A protein surface that offers the edge of a β-strand beside a patch of nonpolar side chains poses a double chemical problem. The backbone groups of the strand need hydrogen-bonding partners, and the patch needs a cover of complementary shape. The target here, a bacterial DsrE/DsrF-like family protein, presents such a surface to a 76-residue minibinder. All structures and binding outcomes below are predictions, with no experimental measurement behind them.

The target sequence is: MKILSIVETAYRATLEEQDDTILWLNHVLKNAGADISLLLCGSAVNYAARGQDATGLAFGARRQVHPPALDKDLDKMIGVGVTVYAVTEDMHDCGLAQDDVIGGLTLLARAEIPALFDRFDQVWHW

The starting binder is: QKVYYFDYSDPEDVKEFLKALKENKIDFAKSLDAIMAILARNKKYKSKYIKLYRELKSKGLSDKEIAEELIKEILN

The two are predicted to dock like this:
């Protein structure tokens, strides 16, 4: 059974609490035998931006010491056979050029999404 | 084609996630950490099923046996 897992959740504002869990959970499930692919859309395409571990922020005494490395998590998932789609229009809307994101993504025009859904038995929206 | 919308804070979506694991024949032993991560983030399930997990672990049950018992208790 083929699963498309849609990640479109950057509305949560913190990268390390919610979105790290969703990516990690899909990685665990892939290793548990799920036939899972990811679709990054909306502002979630930012997770593929290179060098996210360099964005530690300091706001007075609220420095984040170990920011999430979501681009490295995505690299690991691609390495174990997860297909990761990213919507090109959403990358543009987020100011991401192709050189700004990790390699190994499968780039997808927004208009191709309906045909993508038809290739899967289940769609999981997070 | 079946579409799921998963919100960890909604107990019914947690049940639907567990049903989806069963439907996809996902290995419950290897999924135990993912199951516990979701339960730990759900206010309804957190106290009860973390306690049940600890009890079953202390009895020497395998990860497979623990995952099966948790899924049974939550879906029933």
């Amino acid at each position: 059974m083929k699963i498309l897992s849609i990640v479109e959740t950057a509305y949560r504002a913190t990268l390390e609490e919610q979105d790290d869990t969703i990516l990690w959970l899909n990685h665990v499930l892939k290793n548990a035998g799920a036939d899972i692919s990811l679709l990054l859309c909306g502002s979630a395409v930012n997770y593929a931006a290179r060098g996210q571990d360099a964005t530690g922020l300091a706001f007075g005494a609220r420095r984040q010491v170990h920011p999430p490395a979501l681009d490295k998590d995505l690299d690991k998932m691609i390495g174990v056979g997860v297909t990761v789609y990213a919507v090109t229009e959403d990358m543009h809307d987020c100011g991401l050029a192709q050189d700004d994101v990790i390699g190994g993504l499968t780039l997808l025009a927004r208009a191709e999404i309906p045909a993508l859904f038809d290739r899967f038995d289940q769609v999981w929206h997070w | 084609q079946k579409v799921y919308y998963f919100d960890y804070s909604d107990p019914e979506d947690v049940k639907e996630f567990l049903k989806a694991l069963k439907e996809n024949k996902i290995d419950f032993a290897k999924s135990l950490d993912a199951i516990m991560a979701i339960l730990a983030r759900n206010k309804k399930y957190k106290s009860k099923y973390i306690k049940l997990y600890r009890e079953l672990k202390s009895k020497g049950l395998s990860d497979k046996e623990i995952a099966e018992e948790l899924i049974k208790e939550i879906l029933n």

The binder pairs its first strand with target residues Asp121 to His125 and lays two helices across the neighboring surface. Each trial alters the baseline, the best design so far.

The first trial puts leucine in place of Phe6, a binder strand residue that lies against the target's Trp124 and Trp126 and shares a backbone hydrogen bond with His125. Predicted binding worsens. No reliable bound arrangement emerges, so the reason must be inferred: leucine may cover the tryptophans less well than a flat ring does. Phe6 stays.

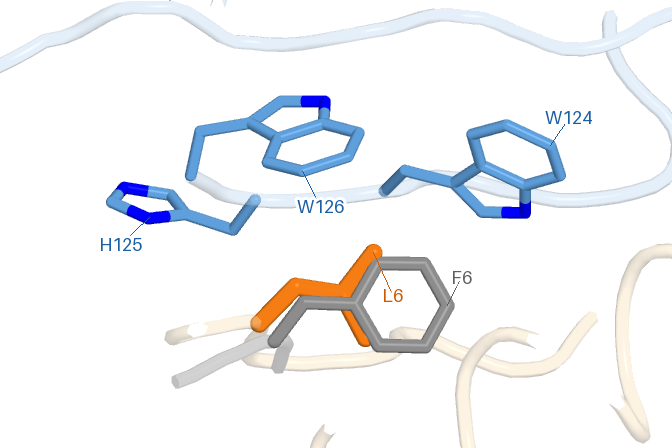
Leucine (orange) in place of binder Phe6 (gray), with target Trp124, His125 and Trp126 (blue). These views use one predicted model apiece and draw its polar contacts as dashes; only those that persist from model to model count as bonds in the text.

The second trial combines leucine in place of Val3 with histidine in place of Asn24. The strand valine touches target Val123, while the asparagine, in the first helix, meets target Met1 and Ile3 and hydrogen-bonds to Gln122. Should the pair be adopted, the target is expected to be held more weakly. The binder cannot be placed with confidence, and both changes are dropped without either being singled out.

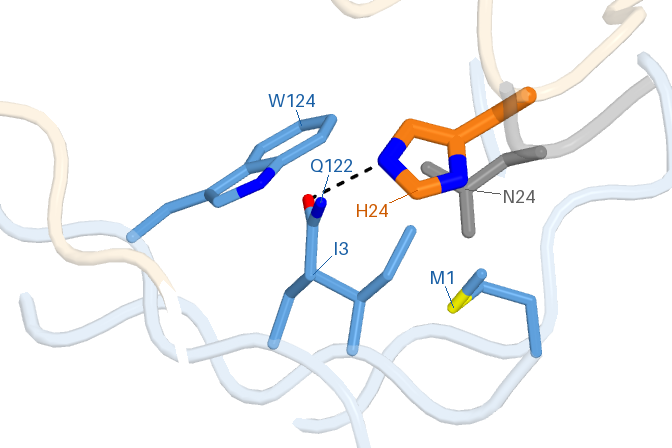
Histidine in place of Asn24, with target Met1, Ile3 and Gln122.

Next come glycine in place of Tyr4 and valine in place of Tyr8. Tyr4 rests on target Gln122 and Trp124 and pairs its backbone with Val123 and His125, while Tyr8, in the following loop, touches target Trp126. As modeled, the combination impairs binding. The complex is poorly defined, and the baseline stands. Glycine could loosen the strand as well as remove packing, but valine may share the blame.

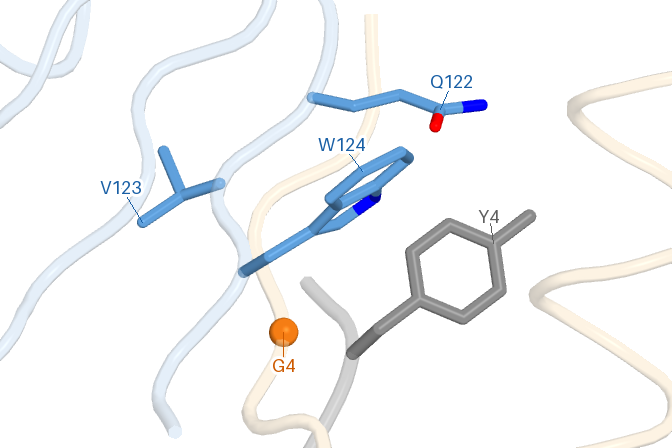
Glycine in place of Tyr4, with target Gln122, Val123 and Trp124.

The fourth trial has serine in place of Gln1 and phenylalanine in place of Tyr8. The terminal glutamine hydrogen-bonds to the target backbone at Phe117 and Phe120, and the tyrosine meets Trp126. Relative to the baseline, the pair is likely to benefit binding, and both changes are carried forward. Ser1 keeps the bond to Phe117, loses that to Phe120 and lies against Asp121, while Phe8 reaches target Leu25 as well as Trp126. A ring without a hydroxyl may suit these nonpolar neighbors, although its effect cannot be separated from the serine's.

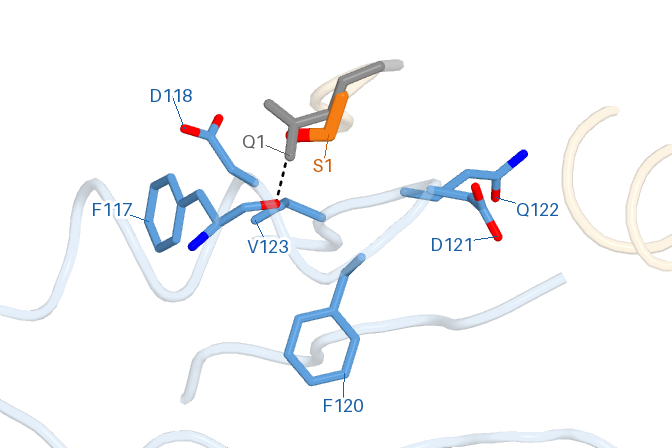
Serine in place of Gln1, with target Phe117, Phe120 and Asp121.

Binder Ile26, in the loop between the first two helices, contacts target Ala32 and Ala34. With leucine in place of Ile26, computed binding worsens. Leucine keeps only the Ala34 contact, though binder Arg41 gains packing against target Thr21. Moving the side-chain branch may fit this loop less well, and isoleucine is retained.

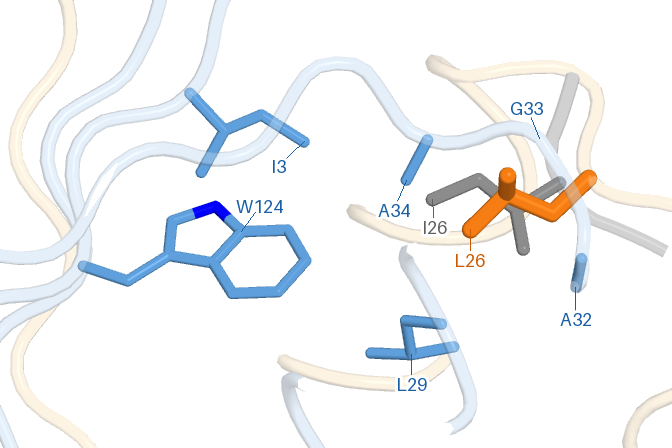
Leucine in place of Ile26, with target Ala32, Gly33 and Ala34.

The sixth trial puts glutamine in place of Glu23, which hydrogen-bonds from the first helix to target Gln122, and tyrosine in place of Lys30, which leans from the second helix onto target Ala32. Should these be adopted, a weaker hold is predicted. Gln23 only grazes target Met1 and Gln122, and Tyr30 finds no lasting partner. Elsewhere, binder Leu21 replaces Ala20 against target Trp124, and binder Phe28 reaches target Leu25 and Leu29. These gains apparently fail to repay the losses, and neither change is kept.

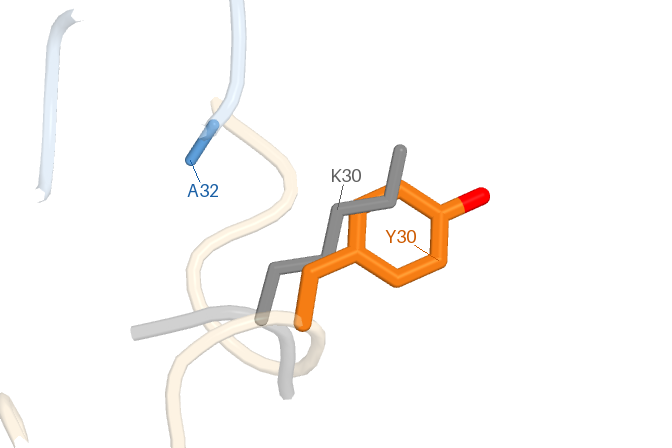
Tyrosine in place of Lys30, with target Ala32.

Leucine in place of Phe6 now returns, together with alanine in place of Ser31. Phe6 covers target Trp124 and Trp126, whereas Ser31, in the second helix, just brushes target Val28, Leu29 and Ala32. The modeled pair appears to impair binding severely and is discarded. No dependable complex is available to inspect. The first trial casts suspicion on the leucine, but this one cannot reveal what the alanine does.

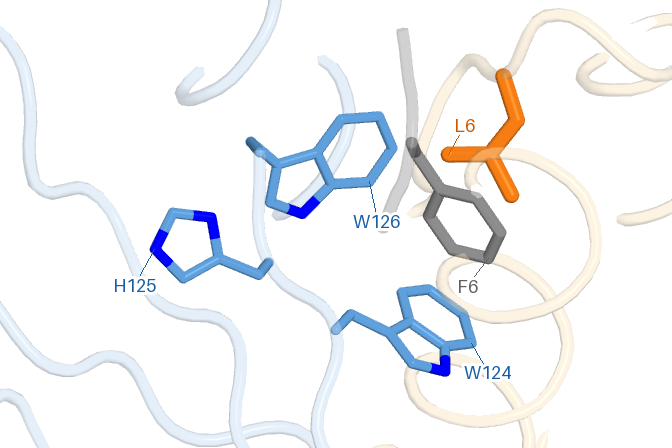
Leucine in place of Phe6, overlaid on the baseline complex, with target Trp124, His125 and Trp126.

The eighth trial places methionine in place of Phe8, which touches target Leu25 and Trp126, and alanine in place of Lys30, which touches target Ala32. Together they are likely to be highly detrimental to binding, and the baseline stands. The binder's position is uncertain, so contacts offer no explanation. A flexible chain replacing a ring, the shortening of residue 30, or both could be responsible.

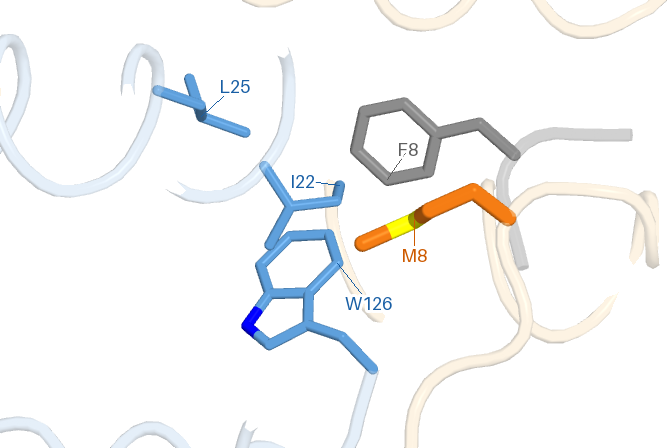
Methionine in place of Phe8, overlaid on the baseline complex, with target Ile22, Leu25 and Trp126.

Binder Tyr5 extends from the strand to lie against target His125. With histidine in place of Tyr5, predicted binding declines. The new ring still meets His125, so no lost partner accounts for the result. The larger tyrosine, which is kept, perhaps covers it better.

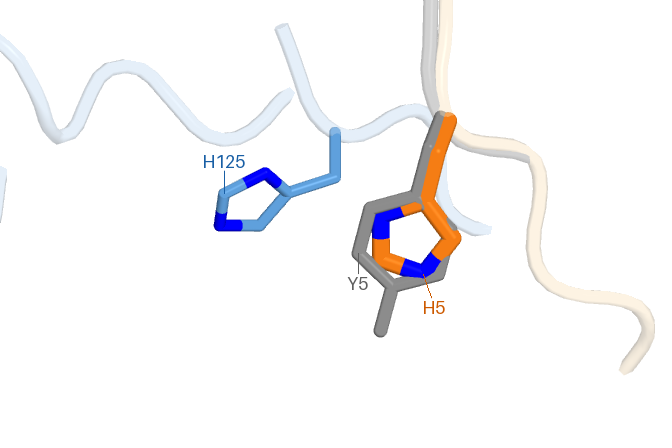
Histidine in place of Tyr5, with target His125.

The tenth trial takes tyrosine in place of Phe8 and leucine in place of Ile38, a residue of the second helix. Both old side chains touch target Leu25, and Phe8 also meets Trp126. Were the pair adopted, the expected hold on the target would be weaker. Leu38 still touches Leu25, but Tyr8 leaves both partners for target Ile22, while binder Arg41 gains packing and a hydrogen bond with target Thr21. The hydroxyl may displace the ring, though the leucine could also contribute. Neither is retained.

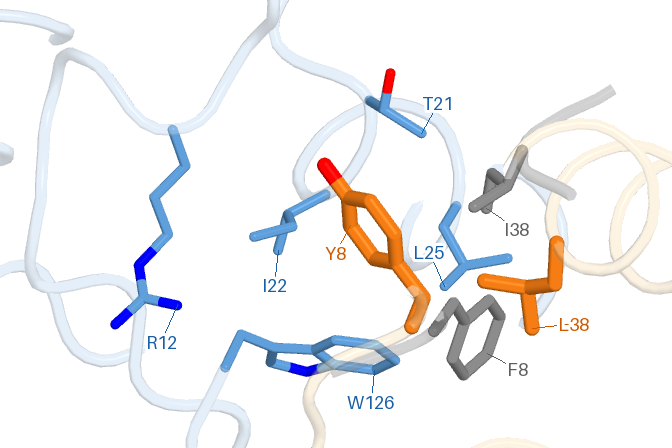
Tyrosine in place of Phe8 and leucine in place of Ile38, with target Thr21, Ile22, Leu25 and Trp126.

Leucine in place of Phe6, the ring against target Trp124 and Trp126, is next tried alone on the baseline carrying Ser1 and Phe8. In the model it greatly impairs binding, again with no trustworthy bound arrangement. The leucine is therefore sufficient for a large loss without any change at position 31, which supports the inferred need for a ring here. Phe6 remains.

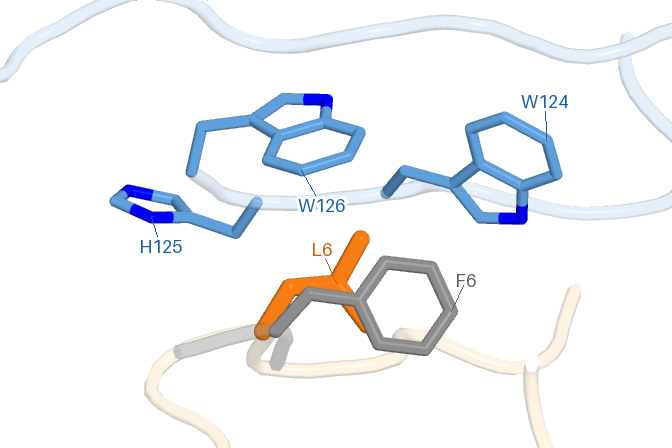
Leucine in place of Phe6, with target Trp124, His125 and Trp126.

Phenylalanine in place of Tyr4 removes only a hydroxyl from the strand residue that lies over target Gln122 and Trp124. This change is likely to be detrimental to binding. Both packing partners and the backbone hydrogen bonds persist, so the contacts leave the loss unexplained. The hydroxyl may suit the polar surroundings of Gln122, and tyrosine stays.

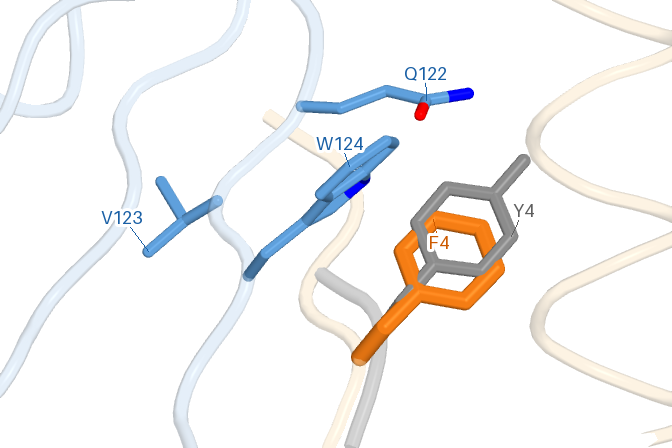
Phenylalanine in place of Tyr4, with target Gln122, Val123 and Trp124.

The thirteenth trial isolates alanine in place of Ser31, which sits just within reach of target Val28, Leu29 and Ala32. Predicted binding improves, and Ala31 joins the baseline. Its contacts are as faint as the serine's and do not explain the gain. Alanine favors helices and is nonpolar, so it may steady the second helix beside this hydrophobic surface.

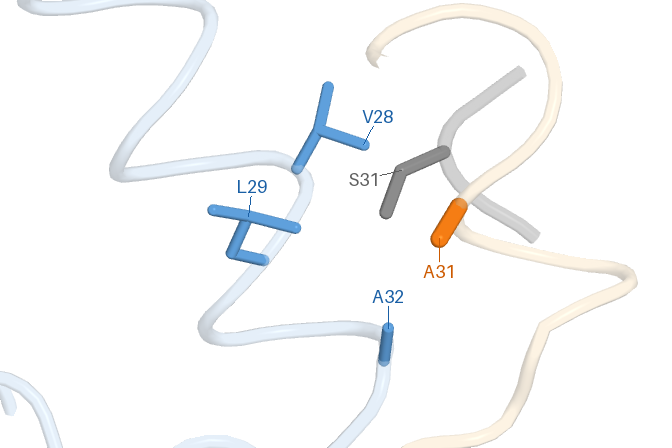
Alanine in place of Ser31, with target Val28, Leu29 and Ala32.

The next trial has leucine in place of Phe8 and valine in place of Ile38. In the current baseline, Phe8 contacts target Trp126 and Ile38 contacts target Leu25. Should both be adopted, the target is predicted to be held more tightly, and so both are carried forward. Each smaller side chain keeps the same partner. Less bulk may let the surfaces settle together, but the contacts do not show this, and neither change can claim the credit alone.

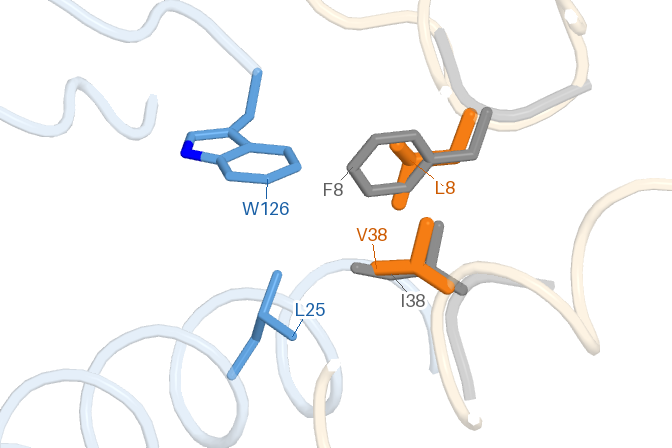
Leucine in place of Phe8 and valine in place of Ile38, with target Leu25 and Trp126.

Lysine in place of Asp27 reverses the charge of a binder loop residue that rests on target Ala32 and shares a backbone hydrogen bond with it. The modeled change appears to impair binding severely. Lys27 loses the bond and scarcely reaches Ala32. Because that bond belongs to the backbone, the aspartate may act indirectly, shaping the loop or stabilizing the start of the second helix. It is retained.

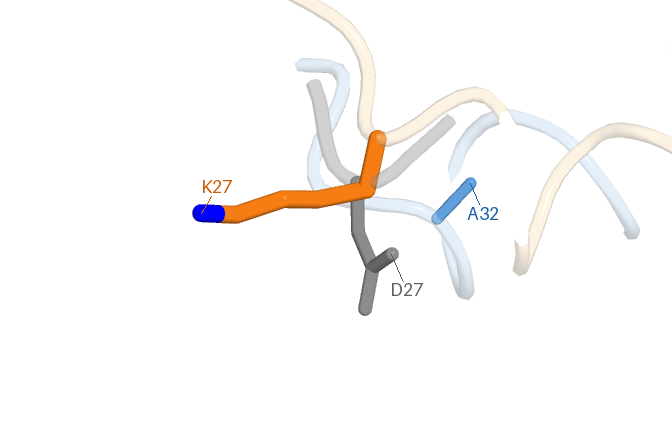
Lysine in place of Asp27, with target Ala32.

The sixteenth trial revisits leucine in place of Ile26, whose packing partner in this baseline is target Ala34 alone. The change is likely to be about neutral for binding, and the baseline stands. Leucine touches target Gly33 as well as Ala34, but binder Asn24 loses its contact with target Ile3 and its hydrogen bond to Gln122. Gain and loss may cancel. Leucine may also cost less than before because there is no longer an Ala32 contact to forfeit.

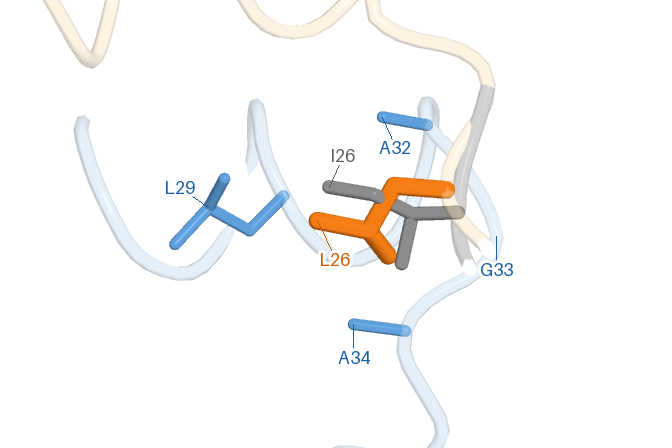
Leucine in place of Ile26, with target Leu29, Ala32, Gly33 and Ala34.

The best design is thus that of the fourteenth trial, which differs from the start by Ser1, Leu8, Ala31 and Val38. It is predicted to bind far better than the starting binder, and its interface is modeled with confidence.

Its sequence is: SKVYYFDLSDPEDVKEFLKALKENKIDFAKALDAIMAVLARNKKYKSKYIKLYRELKSKGLSDKEIAEELIKEILN

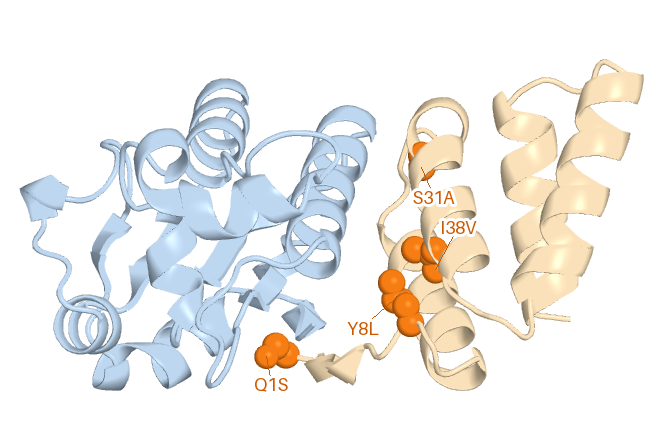
The final complex, with the target pale blue, the binder pale orange and the side chains that differ from the start as orange spheres.

For this target, the predictions favor a binder strand whose residues 2, 4 and 6 pair with the backbone of target Asp121, Val123 and His125. That strand does best with aromatic side chains: Tyr4 over target Gln122 and Trp124, Tyr5 against His125, and Phe6 on Trp124 and Trp126. Binder Phe17, never varied, spans those tryptophans and target Leu25 and Leu29, while binder Glu23 and Asn24 supply polar partners for Gln122. Beside the target's helical surface, the favored binder has aspartate at 27, alanine at 31 and moderately sized nonpolar residues at 8 and 38, the last two supported only as a pair. Above all, the predictions argue against leucine at 6 and lysine at 27. They also disfavor phenylalanine at 4 and histidine at 5, even though these keep the same partners on the target.